# Mutating a minibinder against a STAS-like protein

Our target was a STAS-like domain-containing protein from Bacillaceae, possibly a single domain of it. The site spanned helices, a strand and the end of the chain, mixing hydrophobic and charged side chains.

The target sequence: MGRLVKLHIKDYVDQVYSNDDGVVIYQRLKNELENSNKVSVSFQDIKALNSSFINSAFVELLNDYDFQFIKENLSFVDSTKAINNTIKSRFSFEIDERKQYV

The starting binder, 63 residues long: MSKRERRLDIEIELAFFIPGYEKFNEDGPLEITEEELDEIERMMREGADPEEILRYLERIRNR

This is the structural model for those sequences.
């Protein structure tokens, strides 16, 4: 059983707008998940972001893992309702397109 | 929204944003009626604490 790791986004990126910002976070997540760790991603000190960041940081994981794995190993904390809705919307759309319903 | 899409939205919300759902889910799948889904969505919309949502899910499992 791996550990639960809290990943503070602002420890690694100054901004959360571009695909490049997201790639930094994706690489950190991929490393933790490959080491059998679960990750709780913290949006502390983040008030706004866009879907480009969400896509490259988190939705990209669907290319590496199915949704069942992601829902068991990834969670989000210290966010706003708007951030949560963006995450949910992007994952819902992509999971539906890939037919990965649980 | 289809029933499939509604259930996916709820599952994402529970898994990503409700602390403790992971451990609850280790006890196996839960068959949830449409009325029970309505209540879960109401609780989420009204900002219920995660513990309150998990207690409701436990009641469903034990009904």
């Amino acid at each position: 059983m791996g550990r639960l790791v809290k990943l503070h986004i602002k420890d690694y990126v100054d901004q959360v707008y571009s695909n490049d910002d997201g790639v930094v976070i994706y690489q950190r997540l991929k490393n933790e998940l490959e080491n059998s760790n679960k990750v709780s991603v913290s949006f502390q000190d983040i008030k706004a972001l866009n879907s480009s960041f969400i896509n490259s940081a988190f939705v990209e994981l669907l290319n590496d893992y199915d949704f069942q794995f992601i829902k068991e190993n990834l969670s989000f904390v210290d966010s706003t309702k708007a951030i949560n809705n963006t995450i949910k919307s992007r994952f819902s759309f992509e999971i539906d397109e890939r037919k990965q319903y649980v | 929204m289809s029933k499939r899409e509604r259930r996916l939205d709820i599952e994402i919300e529970l898994a990503f944003f409700i602390p403790g759902y992971e451990k609850f889910n280790e006890d196996g799948p839960l068959e949830i009626t449409e009325e029970e889904l309505d209540e879960i969505e109401r609780m989420m919309r009204e900002g219920a604490d995660p513990e309150e949502i998990l207690r409701y899910l436990e009641r469903i499992r034990n009904r």

The binder's first helix lay across target residues Phe67, Ile70, Phe76, Ile87, Phe91 and Ile95, with the target's Lys71, Lys88 and Asp96 alongside. Every structure and outcome here was computed rather than measured, with each effect judged from a predicted interface. Throughout, the mutated residues belong to the binder, and the residues they touched belong to the target.

## Glutamate in place of Lys3, isoleucine in place of Asp9

Let us begin on that first helix, where Lys3 had no lasting partner and Asp9 rested against target Lys88. With both mutated, the variant scored above the starting design and was carried forward.

Glu3 stayed out of contact, and Ile9 only grazed target Lys88 and Ser92. These contacts did not explain the gain or reveal which mutation mattered.

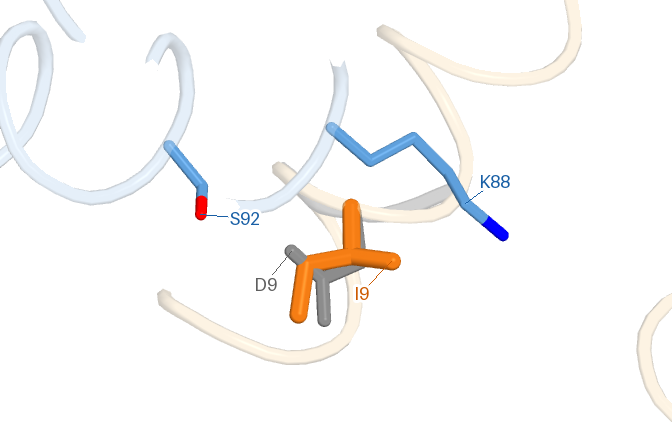
Isoleucine in place of Asp9 near target Lys88 and Ser92, with the old side chain gray, the new one orange and target residues blue. Only one of the repeated predictions is pictured each time, with dashes for its possible hydrogen bonds; some don't hold up in repeat predictions, and the text doesn't count them.

## Tryptophan in place of Arg4, glutamine in place of Phe17

Arg4 formed a salt bridge with target Asp96 and lay against Tyr101, hydrogen bonding to it. Phe17 nestled against target Phe76, Asn84, Ile87 and Lys88. Predicted binding was greatly reduced, and the variant was dropped.

It could not be reliably placed on the target. Losing a charge pair, putting a polar amide against hydrophobic residues, or both may have been responsible.

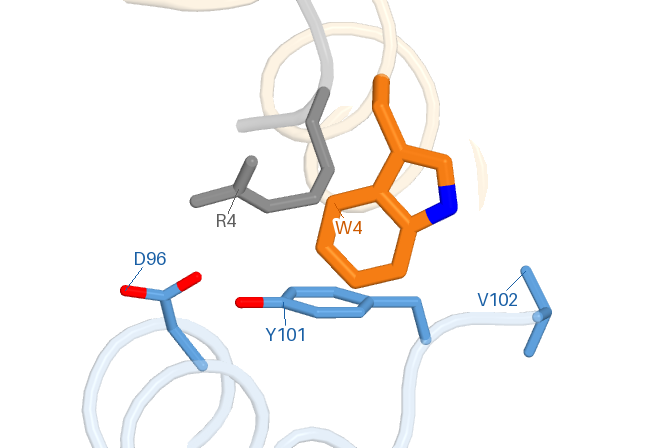
Tryptophan in place of Arg4, overlaid on the earlier pose, near target Asp96, Tyr101 and Val102.

## Tryptophan in place of Glu11, asparagine in place of Phe16, valine in place of Phe17

Glu11 paired with the charge of target Lys71 and touched Val102. Phe16, next to Phe17, sat among target Ile70, Phe76, Ile87 and Phe91, its backbone hydrogen bonded to that of Phe76. This variant was a far poorer predicted binder than the best design so far.

No dependable arrangement emerged. Two rings and a salt bridge had gone together, so the cost could not be divided among them.

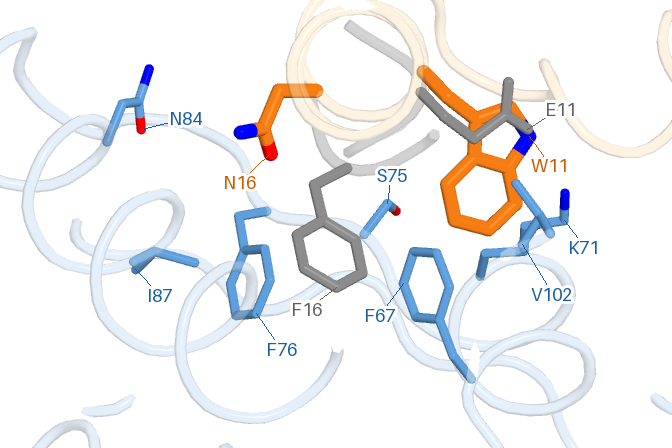
Asparagine in place of Phe16 and tryptophan in place of Glu11, overlaid on the earlier pose, near target Lys71, Phe76 and Val102.

## Alanine in place of Phe16, threonine in place of Phe17

Here only the two phenylalanines changed, both of which touched target Phe76 and Ile87. Predicted affinity was much lower.

The binder's position became uncertain. This implicated the pair itself, probably because small side chains cannot cover the hydrophobic surface that two rings shield from water.

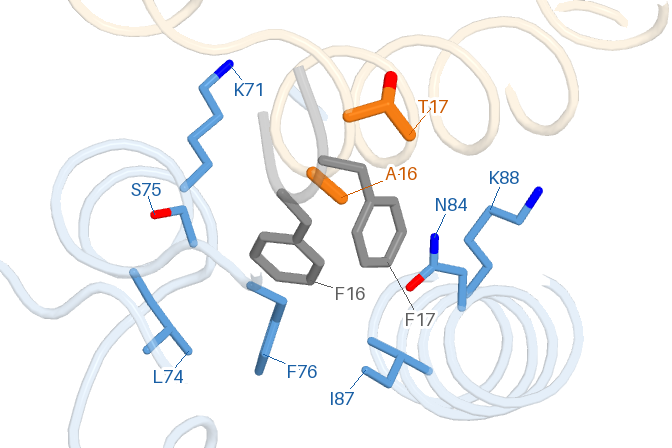
Alanine in place of Phe16 and threonine in place of Phe17, overlaid on the earlier pose, near target Phe76 and Ile87.

## Methionine in place of Arg4, serine in place of Glu13, leucine in place of Phe17

Arg4 and Glu13 made salt bridges with target Asp96 and Lys88, respectively, and Phe17 also leaned on Lys88. The variant scored far below the best design so far.

Its contacts were too uncertain to read. Leucine kept position 17 hydrophobic, but apparently that was not enough with both salt bridges removed.

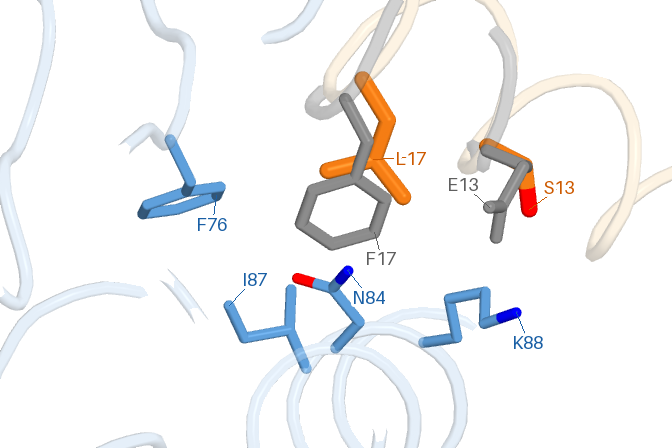
Leucine in place of Phe17 and serine in place of Glu13, near target Phe76, Ile87 and Lys88.

## Tryptophan in place of Arg4, threonine in place of Phe16, histidine in place of Asn25

Arg4 held target Asp96 and Tyr101, Phe16 occupied the hydrophobic patch, and Asn25, on the second helix, brushed target Lys71. Together, these mutations were expected to hurt badly.

The prediction settled on no clear binding mode. Threonine was plausibly too small and polar for the patch, though the other mutations may have contributed.

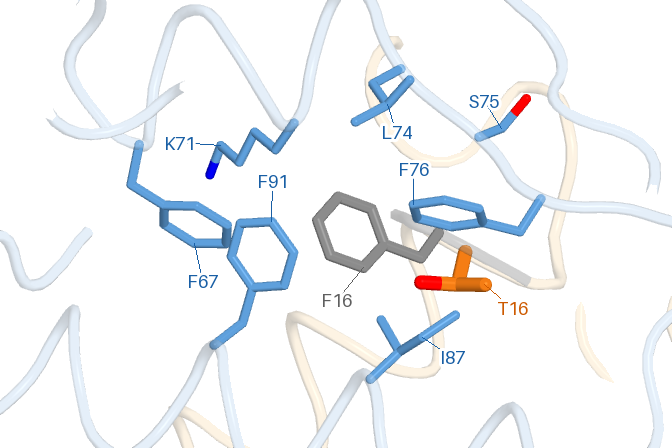
Threonine in place of Phe16, overlaid on the earlier pose, near target Phe76, Ile87 and Phe91.

## Lysine in place of Glu22

Now consider a charge reversal on the second helix, where Glu22 formed a salt bridge with the target's Lys38. Predicted binding was improved, and this became the best design so far.

Lys22 hydrogen bonded to the backbone of target Lys71 and lay against Glu72. Lysine can donate a hydrogen bond to a backbone carbonyl, which glutamate cannot, and the new contacts seemingly outweighed the lost bridge.

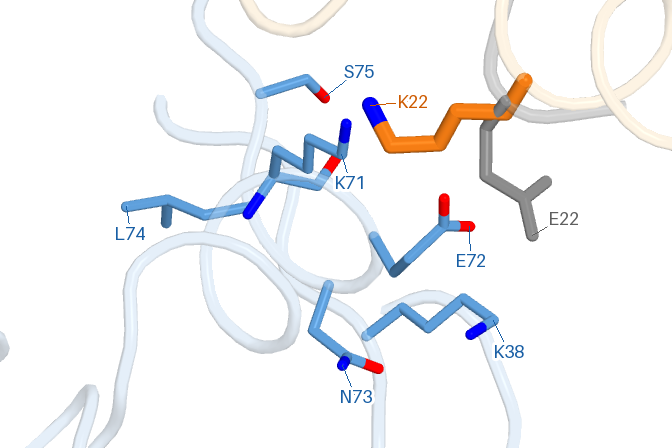
Lysine in place of Glu22, near target Lys38, Lys71 and Glu72.

## Methionine in place of Phe16

A flexible hydrophobic chain replaced the ring that touched target Ile70, Phe76, Ile87 and Phe91. Predicted affinity was lower, so phenylalanine stayed.

Met16 kept the backbone hydrogen bond and its contacts with target Phe76 and Phe91, but traded Ile70 and Ile87 for Lys71 and Leu74. Elsewhere, the backbone of binder Arg45 gained a hydrogen bond to target Lys81. The broad, rigid ring probably filled the patch better.

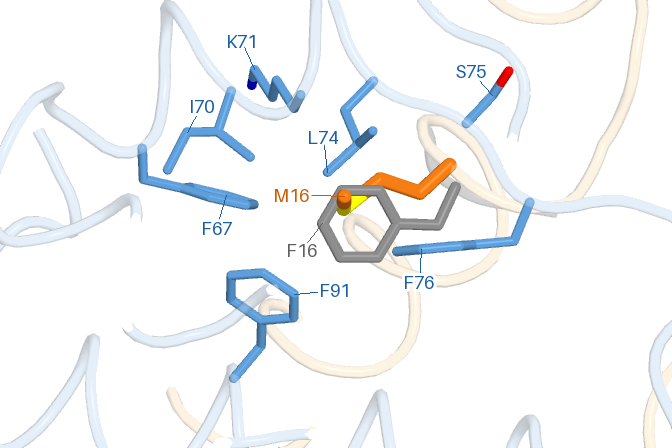
Methionine in place of Phe16, near target Lys71, Leu74, Phe76 and Phe91.

## Alanine in place of Phe16, serine in place of Phe17

Both rings lying against target Phe76 and Ile87 gave way to very small side chains. The variant scored far below the best design so far.

It had no trustworthy placement. As with alanine and threonine, lost hydrophobic packing was the likely cause.

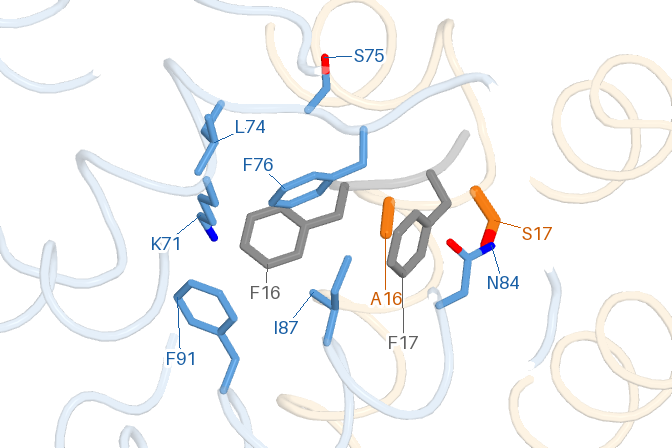
Alanine in place of Phe16 and serine in place of Phe17, overlaid on the earlier pose, near target Phe76, Ile87 and Phe91.

## Valine in place of Leu8, serine in place of Phe17

Leu8 rested on target Phe67, Ser92 and Ile95, and Phe17 on Phe76, Asn84 and Ile87. This was a much poorer predicted binder.

Where it sat was unclear. Shorter side chains may have loosened two stretches of the helix, but valine's own effect remained unknown.

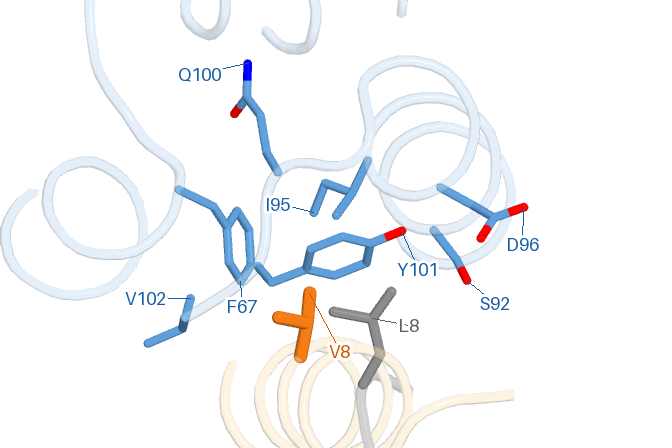
Valine in place of Leu8, near target Phe67, Ser92 and Ile95.

## Leucine in place of Ile9, serine in place of Ala15, alanine in place of Asn25

Ile9 skimmed target Lys88 and Ser92, Ala15 touched Lys71, and Asn25 by now had no consistent partner. Predicted affinity was higher, and all three mutations were kept.

Leu9 sat more firmly against Lys88 and Ser92, Ser15 still touched Lys71, and Ala25 stayed clear. Binder Phe16 also reached target Phe67. Leucine's shape and liking for helices may have helped, though no variant tested it alone.

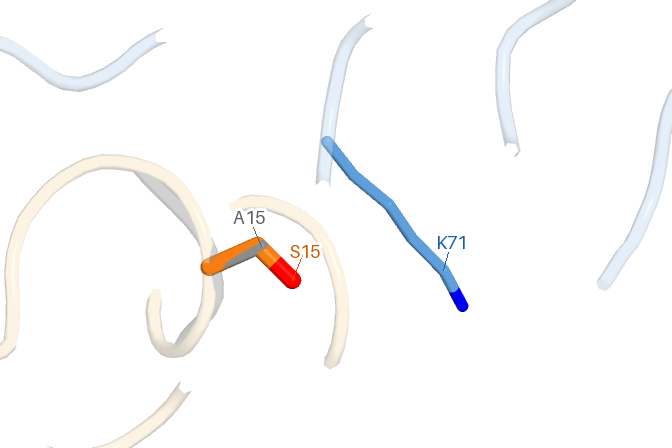
Serine in place of Ala15, beside target Lys71.

## Glutamate in place of Asp38 and of Arg45, serine in place of Asp49

Among these binder residues, on the third helix and a loop, only Arg45 reached the target, lightly touching Lys81. Predicted binding was essentially unchanged, and the variant was set aside.

Glu45 met Lys81 just as lightly, while binder Ile12 gained contact with target Ile95. The mutations were probably too peripheral to matter.

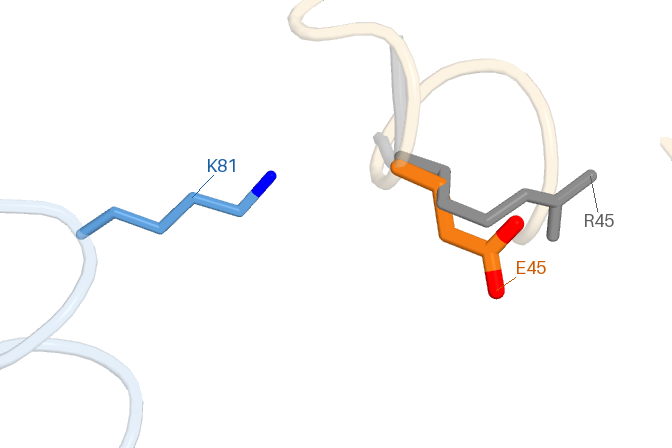
Glutamate in place of Arg45, near target Lys81.

## Glutamate in place of Ile12, valine in place of Phe16, leucine in place of Lys22

Ile12 sat among target Phe67, Lys88, Phe91 and Ser92, sharing both rings with Phe16. Lys22 hydrogen bonded to the backbones of target Lys71 and Leu74. Predicted binding was sharply reduced.

The modelled complex was unreliable. A charge among hydrophobic residues, a missing ring and lost hydrogen bonds could each have contributed.

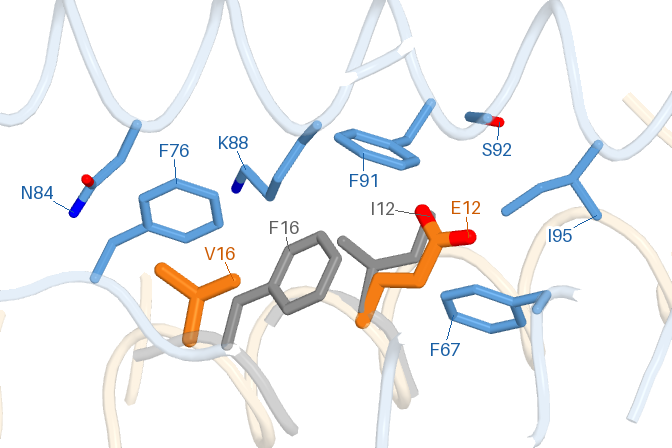
Valine in place of Phe16 and glutamate in place of Ile12, overlaid on the earlier pose, near target Phe67, Phe76 and Phe91.

## Serine in place of Phe17, tyrosine in place of Lys22

Phe17 touched target Phe76, Asn84 and Ile87, while Lys22 bonded to the target's backbone and leaned on Glu72. The combination was expected to hurt severely.

No new contacts could be trusted. The result matched earlier variants lacking Phe17, so it said little about tyrosine.

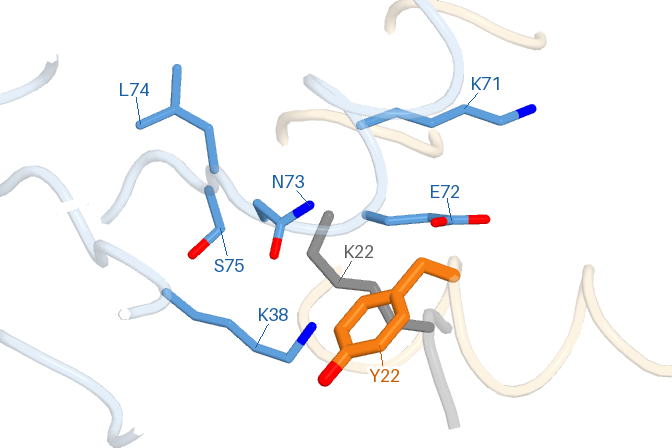
Tyrosine in place of Lys22, near target Lys71, Glu72 and Leu74.

## Aspartate in place of Glu11, lysine in place of Phe17, glutamate in place of Lys22

These mutations shortened the acid paired with target Lys71, replaced a ring against Phe76 and Ile87, and removed the amine bonded to the target's backbone. Predicted affinity was far lower.

The binder's placement was again doubtful. Earlier designs had tolerated Glu22, which suggested that the charge at position 17 or the shorter acid cost more.

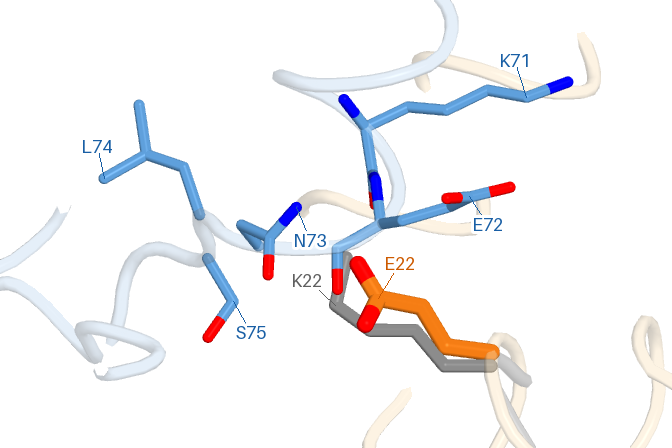
Glutamate in place of Lys22, overlaid on the earlier pose, near target Lys71, Glu72 and Leu74.

## Glutamate in place of Arg45

This time Arg45, in glancing contact with target Lys81, was mutated alone. The variant scored about level with the best design so far and was not kept.

Glu45 did form a salt bridge with Lys81. At the edge of an interface, water may offset most of what such a pair offers.

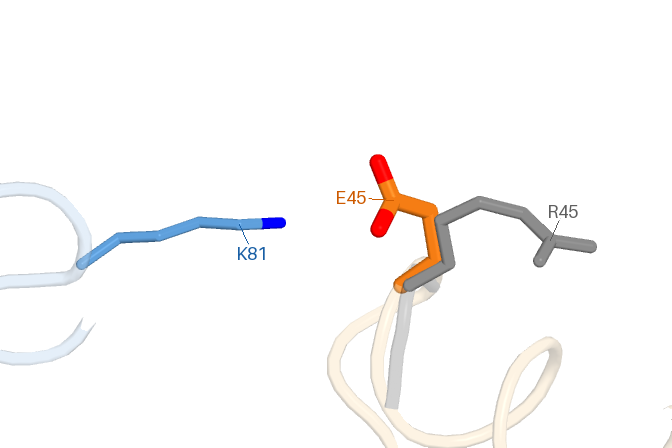
Glutamate in place of Arg45, beside target Lys81.

## Aspartate in place of Glu31, glutamate in place of Arg45

The same reversal near target Lys81 came with a mutation at Glu31, a loop residue without a regular partner. Predicted affinity hardly moved, and neither was retained.

Asp31 stayed out of contact, and Glu45 now hydrogen bonded to Lys81 through its own backbone. Charge at position 45 again seemed unimportant.

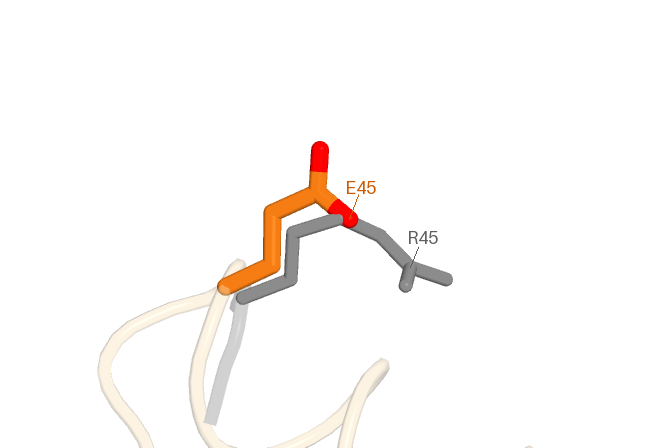
Glutamate in place of Arg45, with no target residue near enough to draw.

## Alanine in place of Ile10, leucine in place of Met44

Neither Ile10, on the first helix, nor Met44, on the third, consistently touched the target. The variant was a better predicted binder, and both mutations were kept.

Neither new residue engaged the target, and binder Phe16 lost its contact with target Phe67, so the contacts offered no explanation. An effect on the binder's own fold was one possibility.

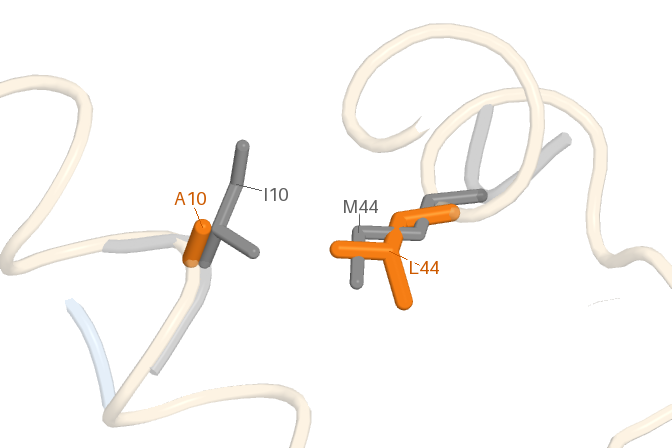
Leucine in place of Met44 and alanine in place of Ile10, with no target residue near enough to draw.

## What the target wants from a binder

That last variant was the best overall and scored far above the start. It carried Glu3, Leu9, Ala10, Ser15, Lys22, Ala25 and Leu44.

Its sequence: MSERERRLLAEIELSFFIPGYKKFAEDGPLEITEEELDEIERMLREGADPEEILRYLERIRNR

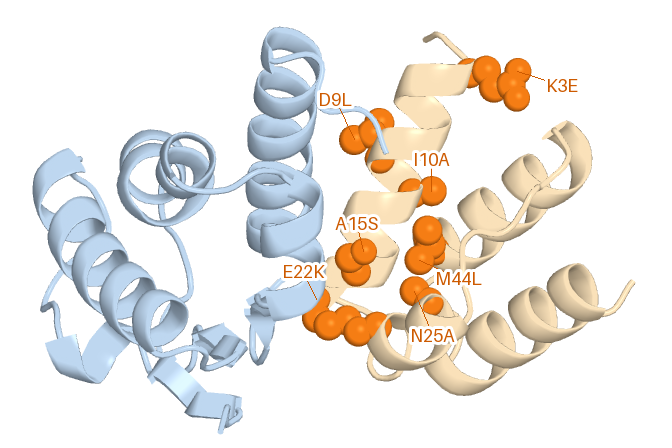
The final complex, with the target pale blue, the binder pale orange and side chains that differ from the start as orange spheres.

So what should we take away? The predictions favored a helix presenting Phe16 and Phe17 to the hydrophobic surface around target Phe76 and Ile87. Even methionine fell short at position 16, and every variant lacking Phe17 fared far worse, although that residue was never mutated alone. Binder Leu8, Leu9 and Ile12 extended the hydrophobic face toward target Phe67, Ser92 and Ile95.

Around that face, the favored designs kept complementary charges: binder Arg4 with target Asp96, Glu11 with Lys71, and Glu13 with Lys88, though their separate contributions went untested. At position 22, the predictions preferred lysine, able to hydrogen bond to the target's backbone, over glutamate.

The predictions argued against small, polar or charged replacements in the hydrophobic face, above all at the two phenylalanines, and showed no clear reward for an extra salt bridge at its edge, to target Lys81.